Biochemist: The target is a YCII-related domain-containing protein from an unclassified Actinoplanes, possibly just one domain of it. The binder is an 80-residue minibinder.

Target sequence: MRYMLWMLDAGSFQRGQRLAPAAEAVTVRVRDGETQVTKGPFAATPVPVGGFEIVDVLDLDQAIAIAAAHPAGAEIRPFHPEEH

Starting binder sequence: GLVVEIQKGEDNVLILIYKEEDPELVAVGVYNPDEDSVDLEPDKDALEDVSEEEIEEVVEEHKDNFREAYEEVIEARRRS

This is the structural model for those sequences.
């Protein structure tokens, strides 16, 4: 089972990937065949910035153990592509 | 419609999908370079308003932008 860990504003990461600043994000819009590409985040309600990690573990308890090892903590989301 | 935000990590890119009229996060994913696809996890609350098919269509529409962002990440990693 895969989970996404969202690491909040941590100074250093031992695991996972640091995200570039939100100002460097790219926003792409699709509206009835119109494509617009703009620099910066889309919304005023930013996703927590810092970093992310994808973990492949047996269950949520293992994901929690990994998240607890991060110094600043992490938010855990299930990350299960539908596969049959 | 849907709006896509691309954020660069150190080894990959994060893809965020929002509703344009109500900037609610409806899906999150990571680019999969081996398959030229996005591994997506839709927010189940958002599926009351937005279908999985709509999400998949917007991902396919912008796949070249995801690949380009990924290539930029890999190029930057060679220099670090």
């Amino acid at each position: 089972m895969r989970y996404m860990l969202w690491m909040l504003d941590a100074g250093s990461f031992q695991r996972g990937q640091r995200l570039a600043p939100a100002a460097e994000a790219v926003t792409v819009r699709v509206r009835d065949g119109e494509t617009q590409v703009t620099k910066g985040p889309f919304a005023a309600t930013p996703v927590p910035v810092g970093g992310f990690e994808i973990v492949d573990v047996l269950d949520l308890d293992q994901a929690i153990a990994i998240a607890a090892a991060h110094p600043a903590g992490a938010e855990i989301r299930p990350f299960h592509p539908e596969e049959h | 419609g849907l709006v896509v935000e691309i954020q660069k990590g150190e080894d990959n890119v994060l893809i965020l999908i929002y509703k344009e009229e109500d900037p609610e996060l409806v899906a999150v994913g990571v680019y999969n370079p081996d398959e030229d696809s996005v591994d997506l996890e839709p927010d189940k609350d958002a599926l009351e308003d937005v279908s999985e098919e709509e999400i998949e269509e917007v991902v396919e529409e912008h796949k070249d932008n995801f690949r380009e962002a990924y290539e930029e990440v890999i190029e930057a990693r060679r220099r670090s």

What does the site look like?

Structural biologist: The binder's first strand pairs with the target's backbone at V26 and V28, and the following loop meets the target's Q17. The binder's sheet covers a hydrophobic patch that includes the target's M4, W6, F52 and I54, with the target's R2, R29 and R77 offering salt bridges. All structures and outcomes here are computed, not measured.

Biochemist: In the binder's second helix, H62 rests against the target's V28. What does H62N do?

Structural biologist: Predicted binding is unchanged. Asparagine still reaches the target's V28, so the ring seems dispensable. The starting design remains the running best.

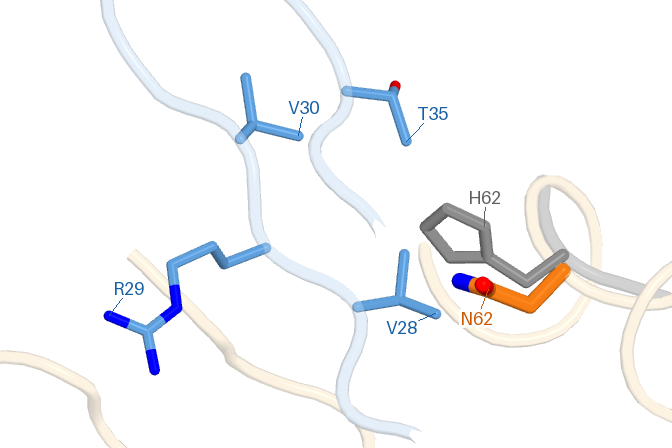
H62N near the target's V28, R29, V30 and T35, with the old side chain gray, the new one orange and target residues blue. Here and below, any dashes link polar atoms that lie close in one sampled model; some don't hold up in repeat predictions, and the text doesn't count them.

Biochemist: The binder's K8, in the first strand, makes a backbone hydrogen bond with the target's A20. How does K8V fare?

Structural biologist: It ranks worse and is dropped. The model cannot place the binder reliably. Valine could make the same backbone bond, so that contact doesn't explain the loss.

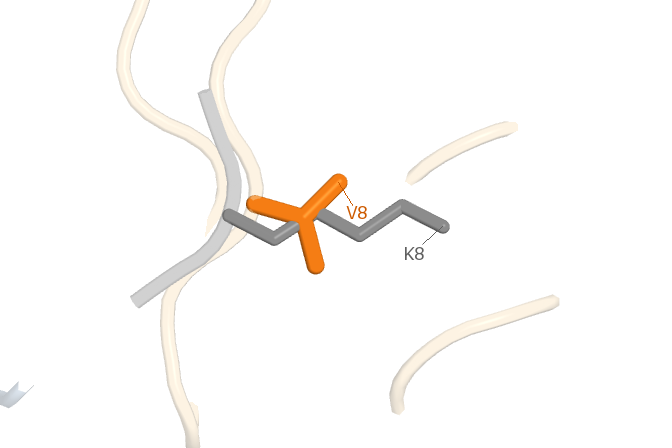
Close-up of K8V, with no target residue near enough to be drawn.

Biochemist: On the binder's fourth strand, E41 touches the target's P78 and F79 and hydrogen bonds to the backbone of H80. And E41D?

Structural biologist: The modelled interaction gets stronger, making this the running best. Aspartate retains only the contact with the target's F79. A shorter acid may fit more comfortably here, though the contacts don't show why.

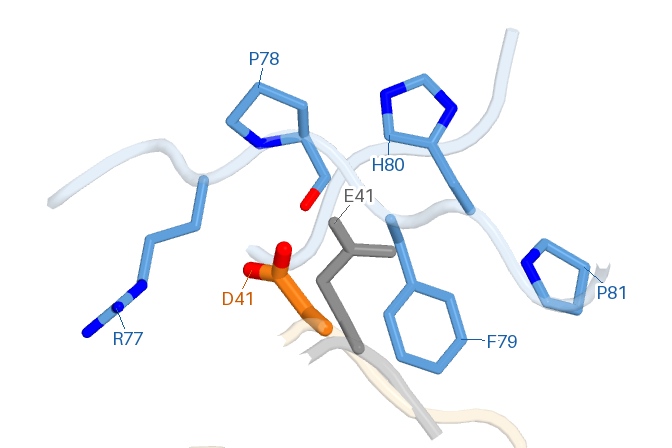
E41D beside the target's R77, P78, F79, H80 and P81.

Biochemist: Take E5I+V30M. The binder's E5 lies against the target's A25 and P41 and bonds to the F42 backbone. The binder's V30, in the third strand, meets the target's F52 and I54.

Structural biologist: That mutant ranks worse, with no dependable binding arrangement, and is set aside. Methionine may crowd the hydrophobic patch, but this pair alone cannot tell us which substitution is responsible.

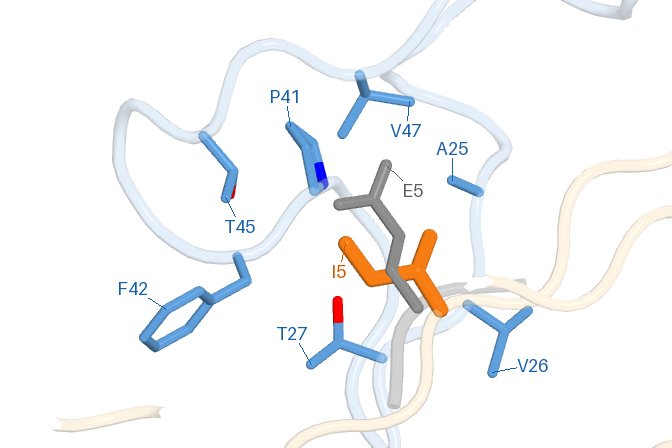
E5I among the target's A25, V26, T27, P41, F42, T45 and V47.

Biochemist: What about V13T? The binder's V13, in the second strand, only grazes the target's F52.

Structural biologist: It ranks about the same and isn't kept. Threonine is similar in shape and just as marginal a contact. A hydrogen bond from the binder's D11 to the target's Q17 disappears at no evident cost.

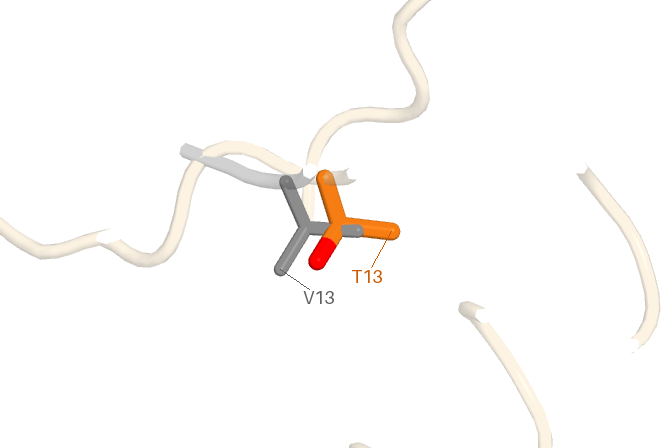
Close-up of V13T, with no target residue in drawing range.

Biochemist: Consider D39E+H62N. The binder's D39, in the fourth strand, forms a salt bridge with the target's R2, and H62 contacts the target's V28.

Structural biologist: Predicted binding is improved, and both substitutions join the running best. Glutamate keeps the bridge and reaches the target's P81, though it nears the like-charged E83. N62 holds the old histidine's contact. The binder's N32 and S37 gain hydrogen bonds to the target's E83, while its E20 loses the bridge to the target's R29. H62N was neutral earlier, which points toward the longer acid, but D39E isn't tested alone.

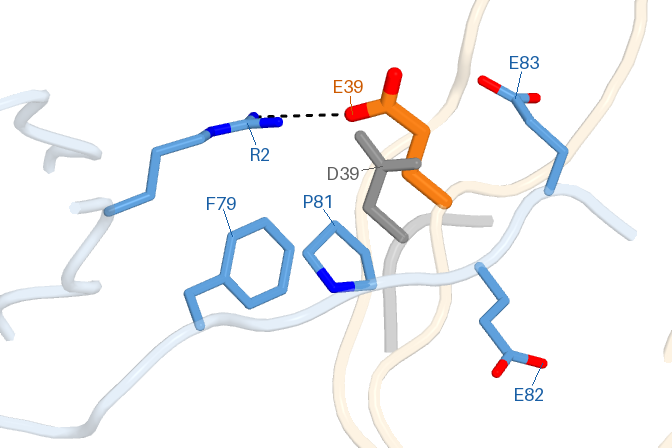
D39E with the target's R2, F79, P81, E82 and E83.

Biochemist: The binder's E56, in the second helix, brushes the target's H84. Does E56S matter?

Structural biologist: The ranking hardly moves, so the running best stands. Serine also makes only glancing contact, suggesting the charge contributes little here.

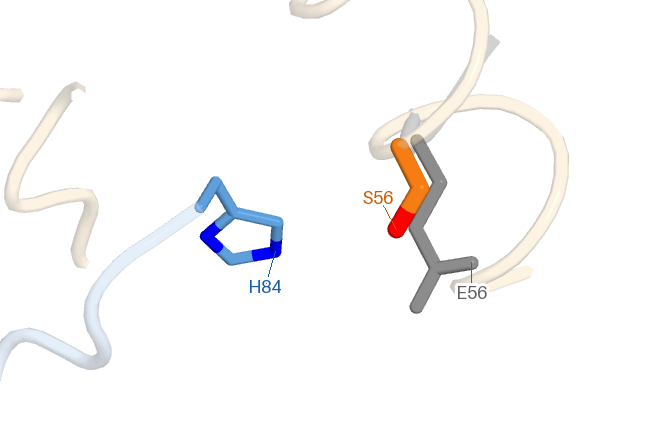
E56S near the target's H84.

Biochemist: How about D11E+N32D? The binder's loop residue D11 bonds through its backbone to the target's Q17, and N32, in the third strand, hydrogen bonds to the target's E83.

Structural biologist: This is expected to be a weaker binder and isn't retained. E11 keeps the backbone bond and also leans on the target's Q17. D32 has no lasting contact, and the binder's S37 also lets go of the target's E83. Those losses may contribute in this design, but neither substitution can be singled out.

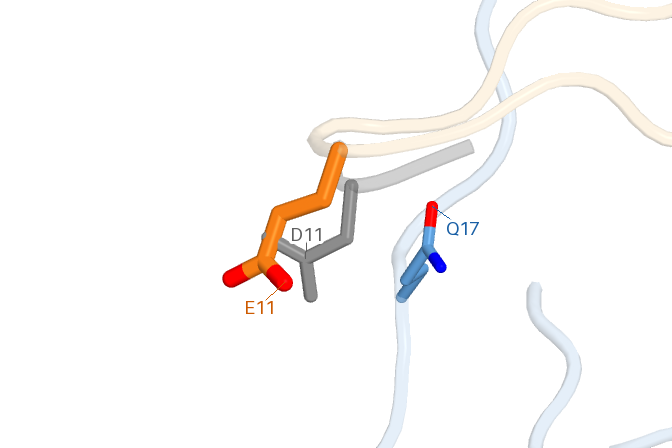
D11E next to the target's Q17.

Biochemist: What happens with D43V+E56L+V59R? The binder's loop residue D43 skims the target's R77. In the second helix, E56 skims the target's H84 and V59 sits against it.

Structural biologist: The modelled interaction gets weaker, and we discard the mutant. V43 and L56 remain peripheral, while R59 has no consistent partner. The binder's D41 gains a salt bridge to the target's R77, but the hydrogen bonds to the target's E83 go. Arginine may be too bulky beside the target's H84, though the other substitutions cloud that reading.

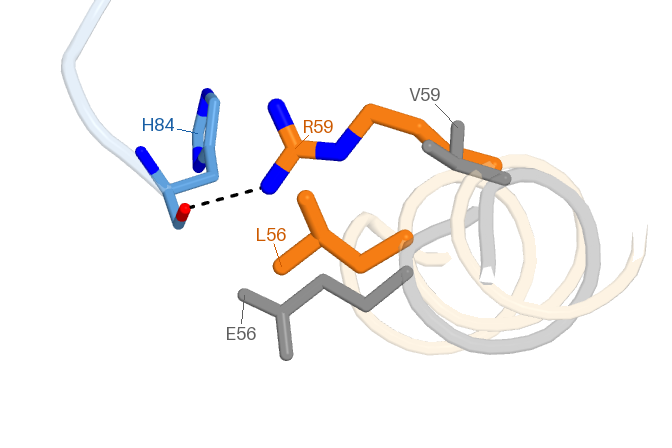
V59R and E56L near the target's H84.

Biochemist: The binder's D41 now contacts the target's F79 and H80, bonding to the H80 backbone. What does D41I give?

Structural biologist: It ranks far worse and is rejected. Isoleucine touches the target's M4, R77, P78 and F79, but cannot make the side-chain hydrogen bond. The binder also loses its bonds to the target's E83 and H84. A small polar group probably helps hold the target's C-terminal stretch in a way hydrophobic contact cannot.

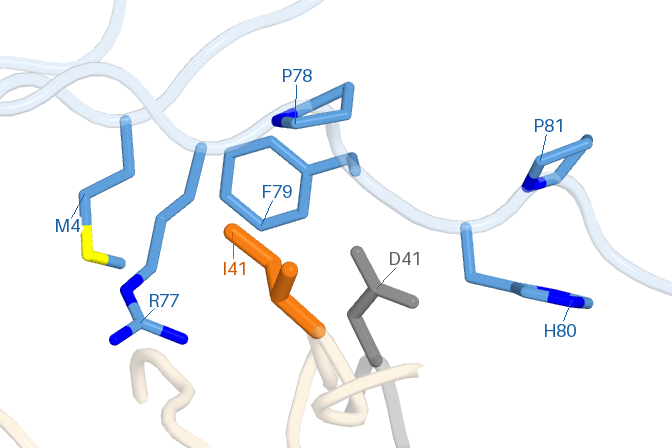
D41I among the target's M4, R77, P78, F79, H80 and P81.

Biochemist: And E5I alone, replacing the binder's glutamate that meets the target's A25, P41 and F42 backbone?

Structural biologist: Predicted binding is essentially the same, so the glutamate stays. Isoleucine contacts the target's T45 and V47 instead, and gains and losses nearby apparently balance. That makes V30M the likelier culprit in the earlier pair, although the background has changed.

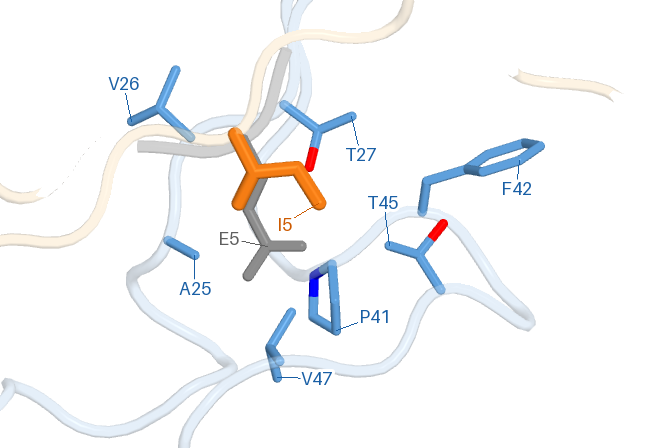
E5I with the target's A25, V26, T27, P41, F42, T45 and V47.

Biochemist: Take V3W+D41V. The binder's V3, in the first strand, lies against the target's R29 and F42, while D41 touches the target's F79 and bonds to the H80 backbone.

Structural biologist: This is expected to be a much weaker binder, and it goes no further. No trustworthy complex emerges. Valine removes the same polar group that isoleucine did, and tryptophan may be too large, but their effects aren't separated.

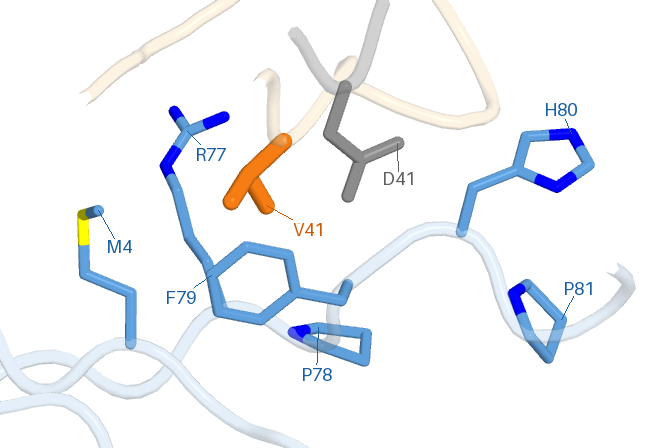
D41V beside the target's M4, R77, P78, F79, H80 and P81.

Biochemist: What of L14A+P42R? The binder's L14, in the second strand, nestles against the target's M4, L19 and F52. Its P42, in the fourth, has no regular target contact.

Structural biologist: Predicted binding is sharply reduced, the binder's placement becomes uncertain, and neither substitution is kept. Alanine could leave a hollow in the hydrophobic patch, while replacing proline could alter the binder's backbone.

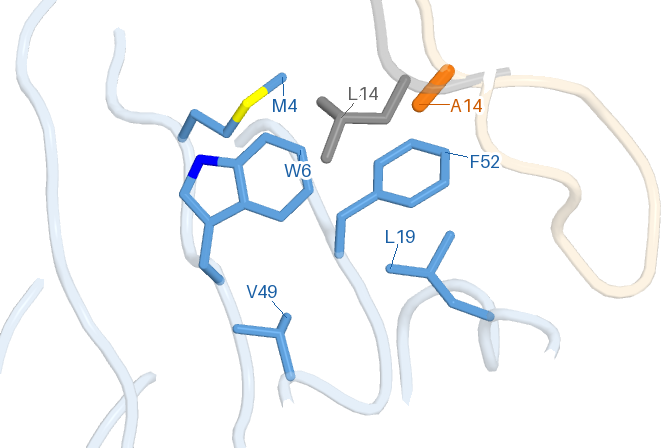
L14A facing the target's M4, W6, L19, V49 and F52.

Biochemist: The binder's V59 sits against the target's H84. How does V59I do?

Structural biologist: It ranks far worse, without a reliable docked structure, so valine stays. Isoleucine adds only one carbon, which suggests very little spare room, whether against the target or within the binder.

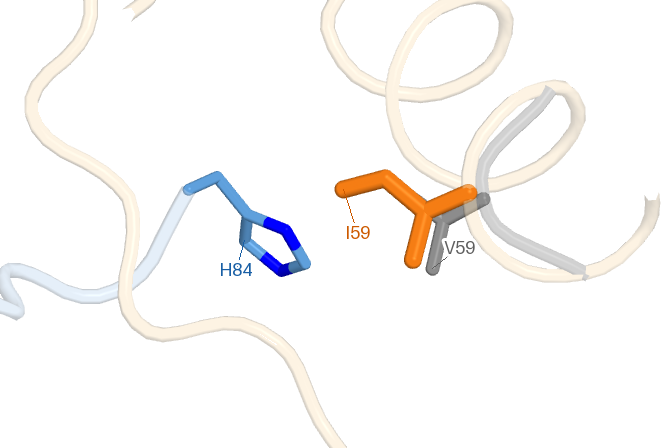
V59I next to the target's H84.

Biochemist: Consider L16R+V59A. The binder's L16, in the second strand, has no steady partner in the running best, and V59 contacts the target's H84.

Structural biologist: The mutant ranks better and becomes the running best. R16 lies against the target's W6, where a cation could interact favorably with the aromatic ring. A59 only grazes the target's H84, perhaps relieving crowding. The binder's Q7 and E10 also gain hydrogen bonds to the target's backbone at A20 and R18, while N62 leaves the target's V28. Either substitution, or both, could account for the gain.

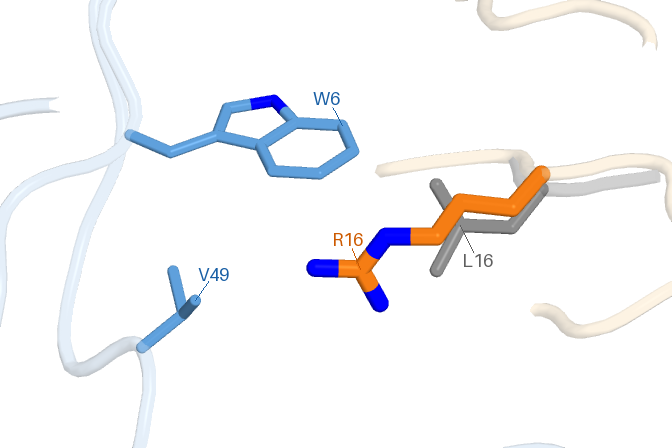
L16R with the target's W6 and V49.

Biochemist: And D11E+V13I+E56S? The binder's D11 has its backbone bond to the target's Q17, V13 brushes the target's F52, and E56 now rests on the target's H84.

Structural biologist: The modelled interaction gets stronger, and all three enter the running best. E11 adds contact with the target's Q17, while I13 stays marginal. S56 hydrogen bonds to the target's H84, and the binder's A59 settles against that histidine. E56S was neutral beside valine 59, so the two small residues may cooperate, though no mutant isolates this.

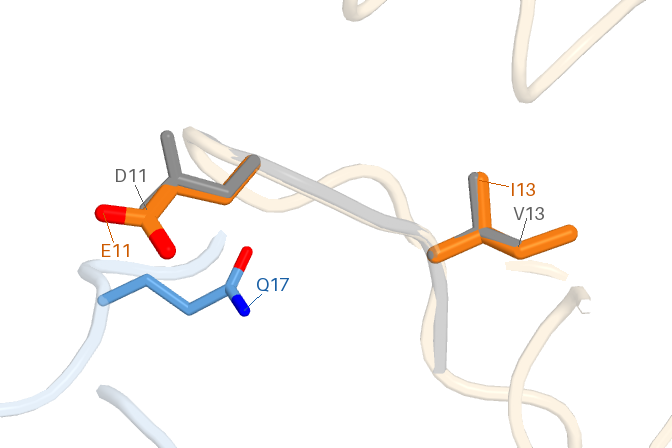
D11E and V13I, shown with the target's Q17.

Biochemist: What about D22N+N32D? The binder's loop residue D22 has no stable target contact, and N32 hydrogen bonds to the target's E83.

Structural biologist: Predicted binding is unchanged, and the pair isn't adopted. N22 finds no partner either. D32 touches the target's E83 without the hydrogen bond, placing two negative charges close together.

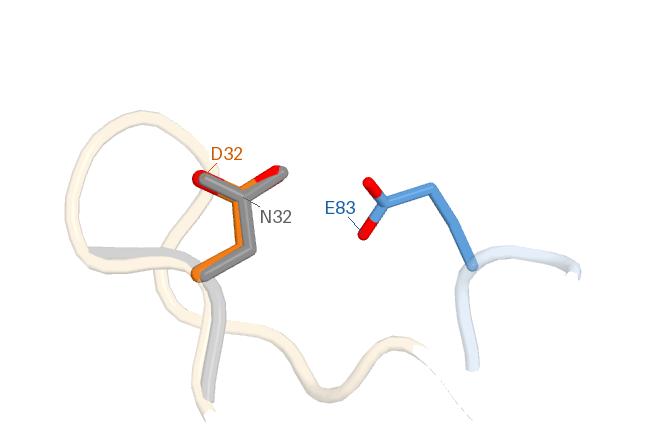
N32D beside the target's E83.

Biochemist: And N32D by itself, again replacing the binder's hydrogen bond donor to the target's E83?

Structural biologist: It ranks about level, so asparagine stays. The like charges are again neighbors at no apparent cost, so D22N probably wasn't masking a penalty. Since D11E is also present here, the earlier loss with D11E+N32D seems to depend on the surrounding sequence.

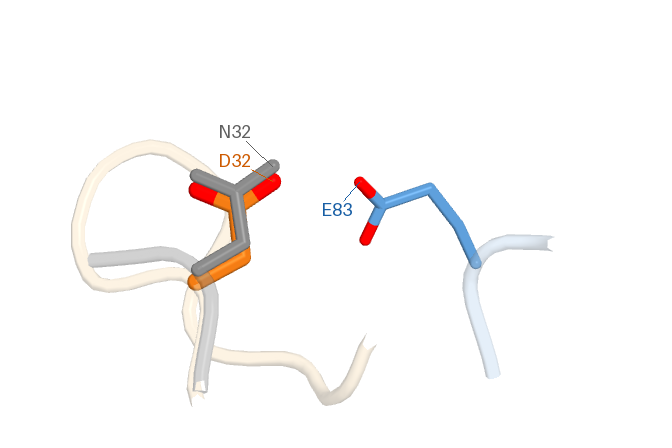
The N32D substitution near the target's E83.

Biochemist: Which design is best overall?

Structural biologist: The one carrying D11E+V13I+L16R+D39E+E41D+E56S+V59A+H62N. It ranks far better than the start, and its interface is predicted with confidence.

Final binder sequence: GLVVEIQKGEENILIRIYKEEDPELVAVGVYNPDEDSVELDPDKDALEDVSEEEISEVAEENKDNFREAYEEVIEARRRS

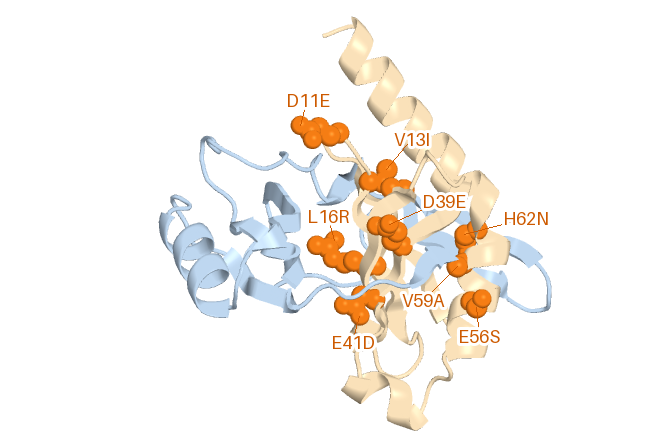
The final complex, with the target pale blue, the binder pale orange and side chains that differ from the start as orange spheres.

Biochemist: So what does this target want from a binder?

Structural biologist: The predictions favor backbone pairing on two fronts. Binder positions 4, 6, 8 and 10 bond to the target's V28, V26, A20 and R18, and positions 38 and 40 bond to the target's H84 and E82. Between them, the binder's hydrophobic L14, V28 and V30 cover the target's M4, W6, F52 and I54, with arginine at binder position 16 against W6.

They also favor aspartate at binder position 41, bonding to the target's H80 backbone, and small residues at binder positions 56 and 59 around the target's H84. Glutamate at binder position 39, by the target's P81, looks useful too. Only the aspartate's benefit is shown alone. Binder positions 5, 13, 32 and 62 tolerate the alternatives tried singly.

The clearest things to avoid are a branched hydrophobic residue at binder position 41, anything larger than valine at 59, and valine at 8. Enlarging the binder's V3 or V30, or shrinking its L14, also looks risky, though that evidence comes only from combined substitutions.